The target is bacterial signal peptidase I: MAATAKKDGVWETVKTVVYALLIAGIFRTLFFQPFWIPSGSMKDTLLIGDFLFVNKMAYGYSRHSCPFSMCPFSGRIFGDAPDRGDVVVFRHPVNGQDFIKRVVALPGDTVQMREGVLYINGDAAQLTAEPPFEETYDRQGPAGHLPRCSNAPVGQGGTCEKERFTEALPGGVTHSILNIEDGSRGDNTPEFTVPDEHVFVMGDNRDNSVDSRFPQSIGGVGFVPFENLLGRADRVIFSSAGQRMVYFWTWRSDRFFERID

The starting binder is a nanobody, with both chains numbered sequentially: QVKLQQSGGGLVQPGGSLRLSCAASESISDNNDVGWYRQAPGNQRELVATIIADGSTEYADSVKGRFTISRDNAKNTVYLQMNNLEPGDTAVYYCNLLDFADEQDAQYYWGQGTQVTVSS

Backbone model:
């Protein structure tokens, strides 16, 4: 009697723990996707070595939400349209890799870069100068590239500077951008009109970003279909400047749980 | 790291011609874009011409019809043929490689610069 009752209680406890773990695991896997930042295109909003979870519920689900893009439907279900200023993870329309960039324009908007200033629907985005972004001139990321600096040349271990601004998008959303040099190719574009069901995306590190300003024929992004949106990046969870996350002396603890604006 | 070595340039009379060369230490044929920029004293660097991997070209309005950009992928070299030169073309010319090889990052590599002087 006591042994049978104890075994039944233990079995019910084991079943409850297993079900709780399965539910938590499925929820975490289906609703939040881990994403490690390997590139500098979103500096200083996102730094190389930032780690975040992508909110997969933000824009609903598409065929790309399943492994190998194999969900048995087209378009999007159960989601909201993206907003200007959202930081999104999306499947590159041509090469199928996952990119992270900021939505700057929505369907029907016109978009143009003129001398490094973003124009949306003919209106210049307001820029407010900020103190420069500073980082150590040292190899970064998996490819080991040196950062580009507006104060080049910079010696190894020296301070690498990039001009920094706050940019205001239509609707009052503000975000950081960096400028490394004037007159780069991405500083002047033709005027684009964003098609229905697409967004126009740009990196916050304007002179260091492969994004919608460049045609898909050279590896650029062009317009991003809503179907290709995987989710929104809302917070940095963890951040390390080192080669491995376990190297605790390289952790950037000031970035833990930082809101991505 | 890609290095760009420029050659050509010099002094020429108005109406003359020059050919600038830019040789890359690595292949420039995939997922990249090569351009020529120029900077006159006291001015910002301006785009003159670009050529992308598929051979498409674009030119600044001030040089259309006079300048021709071309590439030789076997030699990893890009050329700028400058015809009917004017004194306003006097500047330091830089070649620039825009490299998308880091997937999400654009990397810009600059040549050392070459002086072009069109004297009256």
């Amino acid at each position: 009697m006591a042994a049978t009752a104890k075994k039944d209680g233990v079995w019910e406890t084991v079943k409850t723990v297993v079900y709780a773990l399965l539910i938590a695991g499925i929820f975490r896997t289906l609703f939040f996707q881990p994403f490690w930042i390997p590139s500098g295109s979103m500096k200083d909003t996102l730094l190389i070595g930032d780690f975040l979870f992508v909110n997969k519920m933000a824009y609903g689900y598409s065929r790309h939400s399943c492994p190998f893009s194999m969900c048995p439907f087209s378009g999007r279900i159960f989601g909201d349209a993206p907003d200007r200023g959202d930081v999104v993870v999306f499947r590159h329309p041509v090469n199928g890799q996952d990119f992270i960039k900021r939505v700057v324009a929505l369907p029907g908007d016109t978009v143009q870069m003129r001398e490094g200033v973003l124009y949306i629907n003919g209106d210049a985005a307001q820029l407010t100068a900020e103190p420069p972004f500073e980082e150590t001139y040292d190899r970064q990321g998996p490819a080991g590239h040196l950062p580009r600096c507006s104060n080049a040349p910079v010696g190894q271990g020296g301070t690498c500077e990039k001009e920094r601004f706050t940019e205001a998008l239509p609707g009052g959303v503000t975000h950081s951008i960096l400028n490394i040099e004037d007159g780069s190719r991405g500083d002047n574009t033709p005027e684009f009109t964003v098609p229905d069901e697409h967004v126009f995306v740009m990196g916050d590190n304007r002179d260091n970003s492969v994004d919608s300003r460049f045609p898909q024929s050279i590896g650029g992004v062009g317009f991003v279909p809503f179907e290709n949106l995987l989710g929104r990046a809302d917070r940095v969870i963890f951040s390390s400047a080192g080669q491995r996350m376990v190297y605790f002396w390289t952790w950037r603890s000031d970035r833990f749980f930082e809101r991505i604006d | 790291q890609v290095k760009l070595q420029q050659s050509g340039g010099g002094l020429v009379q108005p109406g003359g011609s020059l050919r600038l060369s830019c040789a890359a230490s690595e292949s420039i044929s995939d997922n990249n874009d090569v351009g020529w920029y120029r900077q006159a004293p006291g001015n910002q660097r301006e785009l003159v011409a670009t050529i992308i991997a598929d051979g498409s070209t674009e030119y600044a309005d001030s040089v259309k019809g006079r300048f021709t950009i071309s590439r030789d992928n076997a030699k990893n070299t890009v050329y700028l043929q400058m015809n009917n030169l004017e004194p306003g073309d006097t500047a330091v010319y830089y070649c620039n490689l825009l490299d998308f090889a880091d997937e999400q990052d654009a990397q810009y590599y600059w040549g050392q610069g070459t002086q072009v002087t069109v004297s009256s």

Nothing here comes from an experiment: the structures and all changes in binding are computed.

Step 1 changes binder N to R at position 31 (CDR1) and D to N at position 105 (CDR3). Predicted affinity falls, and the starting design remains the running best. D105 hydrogen-bonds to target S39 and the backbone of G40 and S41, while N31 only grazes target I218 and G219. Removing the carboxylate may weaken that hold, but the variant's pose is too uncertain to show it.

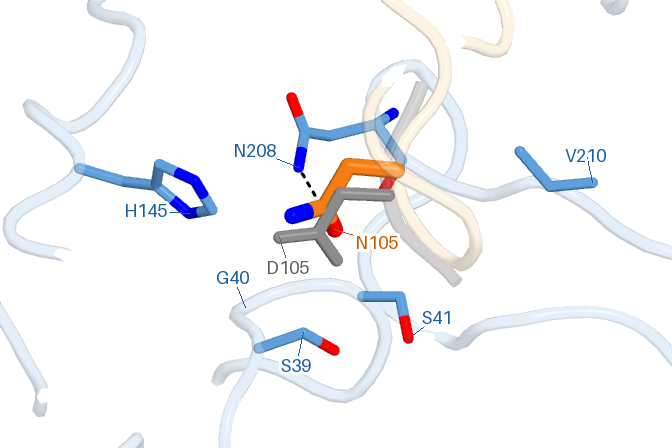
Binder D to N at position 105 near target S39, G40 and S41, with the old side chain gray, the new one orange and target residues blue. Throughout, dashed lines are the polar contacts of just the one model drawn; only those that persist from model to model count as bonds in the text.

Step 2 substitutes D to R at position 30 and Q to R at position 107. Computed binding goes up, giving a new running best. Neither residue at CDR1 position 30 holds a steady contact. In CDR3, Q107 brushes target R148 and N208, whereas the longer R107 packs against target H145, which binder D102 leaves. That packing may help, though the substitutions are not tested separately.

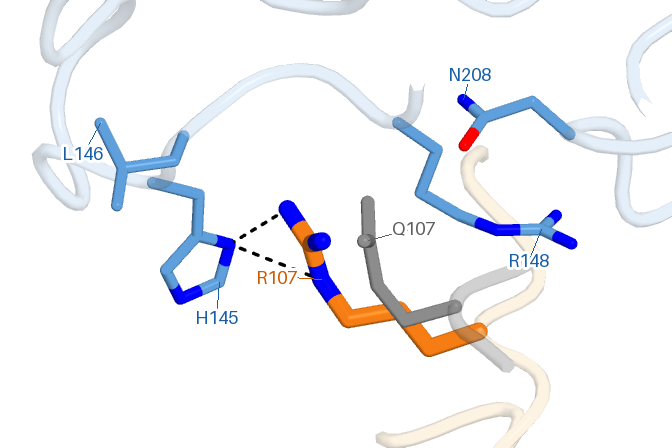
Binder Q to R at position 107, near target H145, R148 and N208.

Step 3 makes D to E at position 105 and A to P at position 106. Predicted affinity rises, and both are carried forward. E105 keeps the negative charge and hydrogen bonds to target N208 and the G40 backbone, giving up those to S39 and S41. Proline cannot donate a backbone hydrogen bond, and alanine's bond with target N208 disappears, but packing extends from N208 and S209 to V210. The ring may also stiffen CDR3.

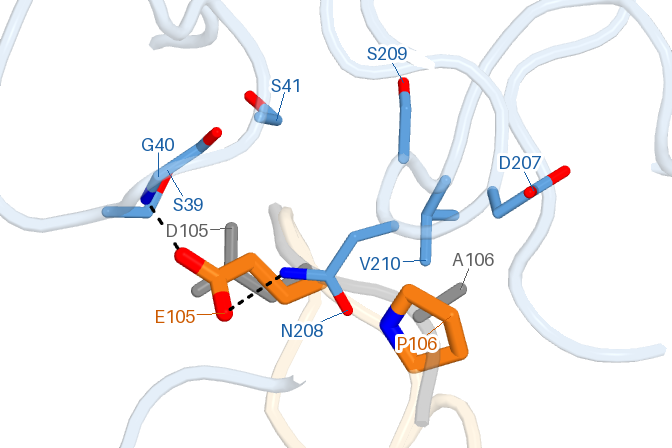
Binder D to E at position 105 and A to P at position 106, near target S39 to S41 and N208 to V210.

In step 4, V to Q at position 34 lowers predicted affinity and is dropped. V34, in CDR1, lightly touches target R185, while Q34 has no stable partner. Binder Y37 and N96 lose their hydrogen bonds to R185, so the larger, polar side chain may disturb its neighbors.

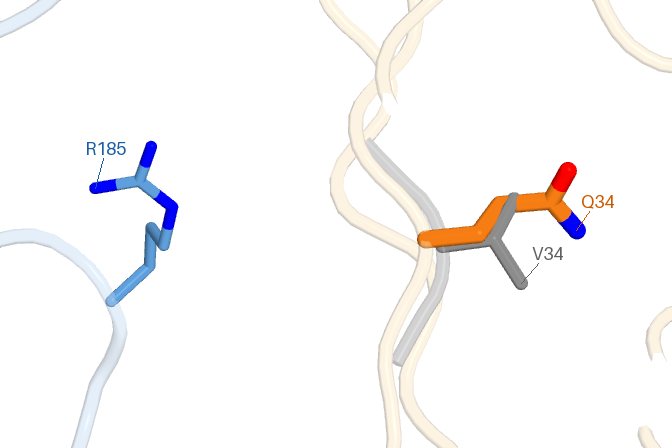
Binder V to Q at position 34, beside target R185.

Step 5 combines R to S at position 30 with D to E at position 102. Computed binding goes down, and neither is kept. S30 loses arginine's faint contact with target S217 and I218. E102 reaches further from CDR3 than the unengaged D102, yet only skims target N95, Q97 and F99. Binder Y37 and N96 again lose hydrogen bonds to target R185.

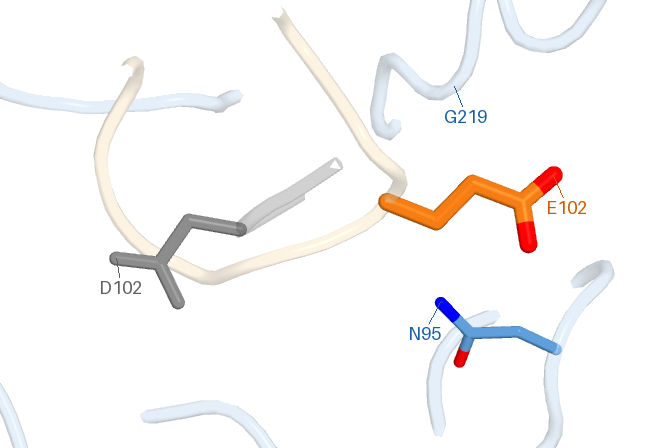
Binder D to E at position 102, near target N95 and G219, with the old binder overlaid on the new pose.

With D to E at position 33 and E to S at position 103, step 6 leaves predicted affinity about level, and the running best stands. E33 preserves CDR1's salt bridge to target R185, and S103, like E103, only grazes target F99 and V210. The same bonds from binder Y37 and N96 vanish here too, so their loss alone is a weak explanation for the earlier declines.

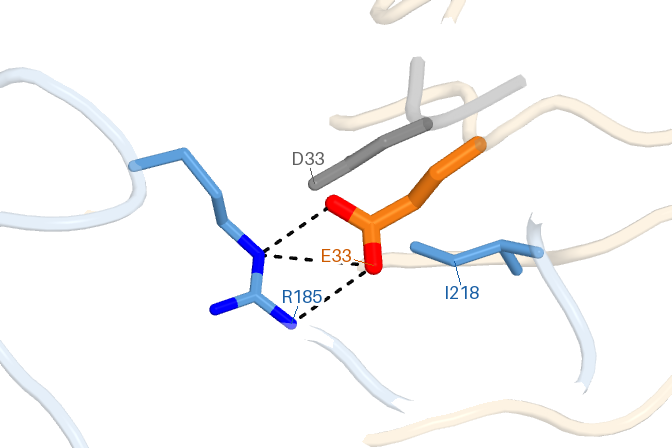
Binder D to E at position 33, near target R185 and I218.

Step 7 changes A to Y at position 53, in CDR2. Predicted affinity falls, so alanine stays. The ring packs against target P215 and I218, where alanine only brushes I218, but binder I52 loses its own packing on I218. The added bulk may displace a neighbor's contact.

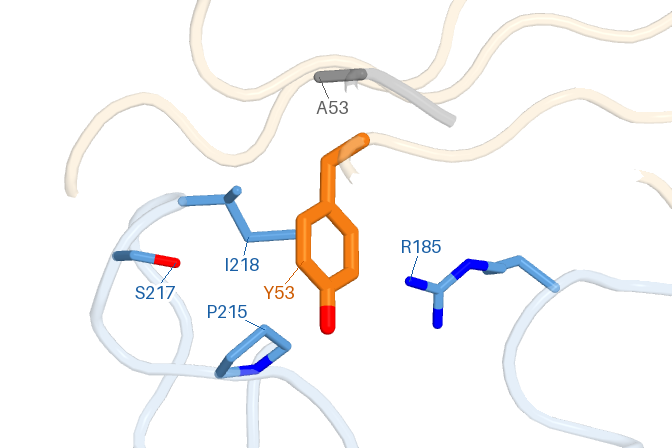
Binder A to Y at position 53, near target P215 and I218, with the old binder overlaid on the new pose.

Step 8 substitutes L to T at position 98 and Y to L at position 108, both in CDR3. Computed binding goes down, and the pair is discarded. The shorter T98 loses leucine's packing against target R185. L108 still lies against target R148 but lacks the hydroxyl that bonds to the target's D207 backbone. Either loss could contribute.

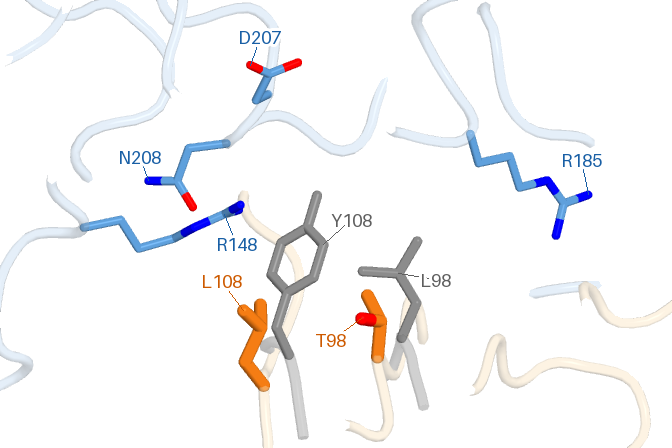
Binder L to T at position 98 and Y to L at position 108, near target R148, R185 and D207.

Step 9 makes N to T at position 32 and R to L at position 107. Predicted affinity falls sharply, and the running best is unchanged. The binder adopts a different pose: position 32 shifts its light contact from target I218 to R185, and L107 lies on target V210, F214 and I218 instead of packing and hydrogen-bonding with H145. Leucine may be drawn to that hydrophobic patch at the expense of the original arrangement.

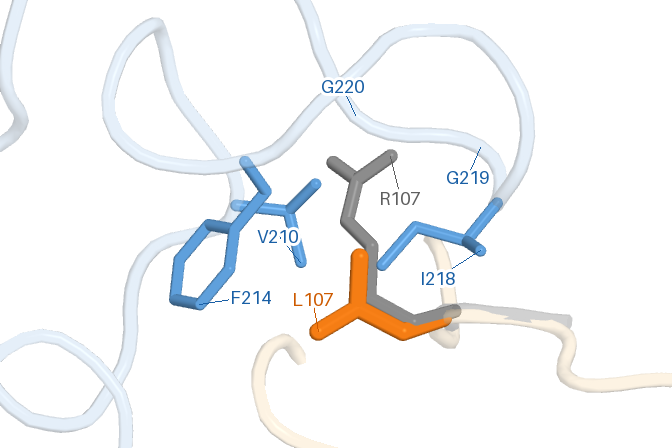
Binder R to L at position 107, near target V210, F214 and I218, with the old binder overlaid on the new pose.

Step 10 pairs L to M at position 98 with E to G at position 103. Computed binding goes up, and this becomes the running best. The longer, flexible M98 keeps the packing on target R185 and also reaches F214. G103 makes only glancing contacts, as E103 does, near target F99 and V210. Methionine's reach or glycine's backbone freedom could account for the gain.

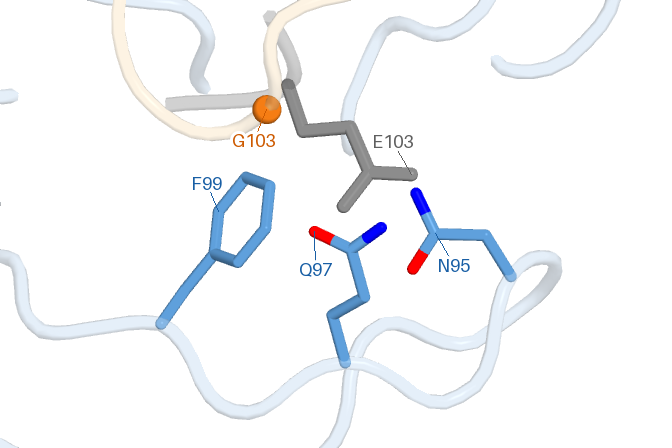
Binder E to G at position 103, near target N95, Q97 and F99.

In step 11, D to E at position 33 and A to Y at position 53 leave computed binding essentially unchanged, and neither is adopted. E33 retains the salt bridge to target R185 but not aspartate's backbone hydrogen bond. Y53 finds no steady contact this time, so its packing in step 7 appears to depend on context.

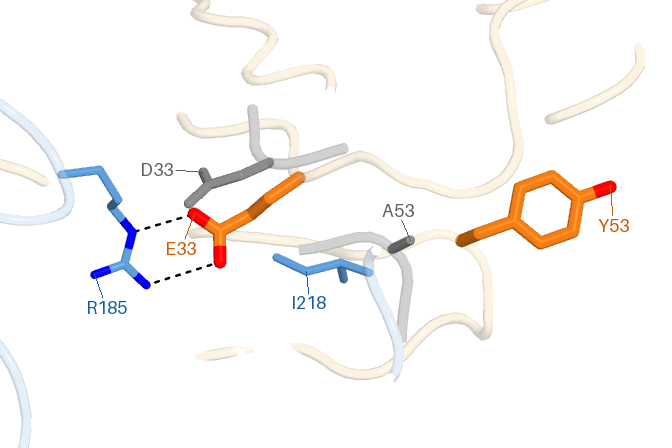
Binder D to E at position 33 and A to Y at position 53, near target R185 and I218.

Step 12 changes N to L at position 32 and R to K at position 107. Predicted affinity falls, and both are set aside. L32 loses a slight contact with target I218, and K107 does not maintain the packing on target H145. Lysine keeps the charge, so arginine's flat guanidinium group may be what suits the histidine, although position 32 could also be responsible.

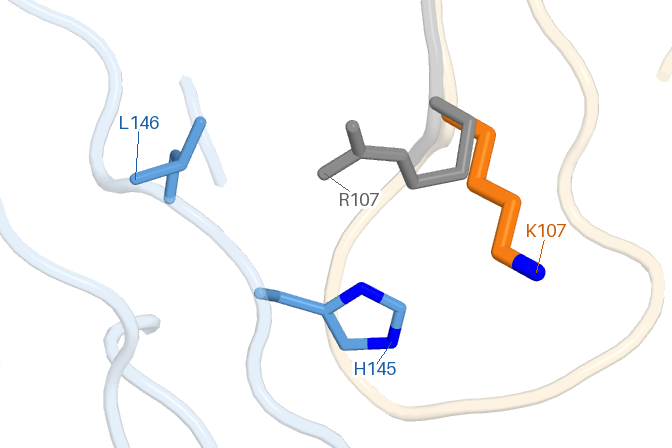
Binder R to K at position 107, beside target H145 and L146.

Step 13 introduces D to T at position 33 and V to A at position 34. Computed binding goes down, leaving the running best in place. T33 keeps the packing and backbone hydrogen bond with target R185 but cannot form the salt bridge. A34 touches R185 as lightly as valine does, and binder L47 loses its packing there. The missing charge is a plausible cause, since variants with E33 hold level.

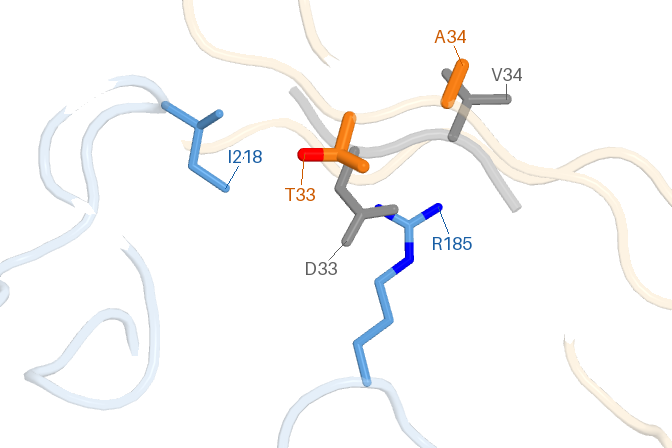
Binder D to T at position 33 and V to A at position 34, near target R185 and I218.

In step 14, I to K at position 52 raises predicted affinity and is kept. I52 packs on target I218, while lysine's long aliphatic stem spans both P215 and I218. Its CDR2 neighbor D54 also gains packing and a hydrogen bond with target S217, suggesting a closer fit of the loop.

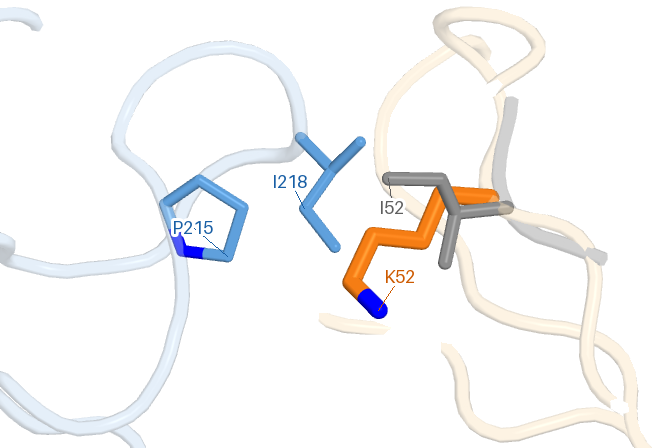
Binder I to K at position 52, beside target P215 and I218.

The best design overall carries R30, K52, M98, G103, E105, P106 and R107, with a confidently modelled interface and predicted affinity far above the start: QVKLQQSGGGLVQPGGSLRLSCAASESISRNNDVGWYRQAPGNQRELVATIKADGSTEYADSVKGRFTISRDNAKNTVYLQMNNLEPGDTAVYYCNLMDFADGQEPRYYWGQGTQVTVSS

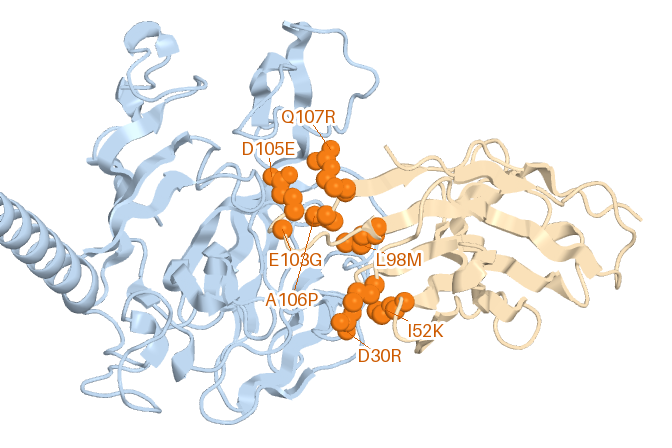
The whole final complex, with the target pale blue, the binder pale orange and side chains that differ from the start as orange spheres.

The predictions favor a binder that surrounds target R185, with an acid at position 33, hydrogen bonds from N96 and a long nonpolar side chain at 98 that also reaches target F214. They favor an acid at 105 against the target's S39 and G40, proline at 106 along N208 to V210, arginine at 107 on H145, tyrosine at 108 by R148 and D207, and lysine at 52 across P215 and I218. Of these preferences, only lysine's is isolated by a single substitution. Binder F100, on the patch formed by target V210, F214 and I218, and binder Q104, bonded to the backbone of the target's D98 to K101 strand, also carry the interface but are never varied. The computed results argue against glutamine at 34 and tyrosine at 53 and, less directly, against neutralizing 33 or 105, shortening 98, or replacing R107 or Y108.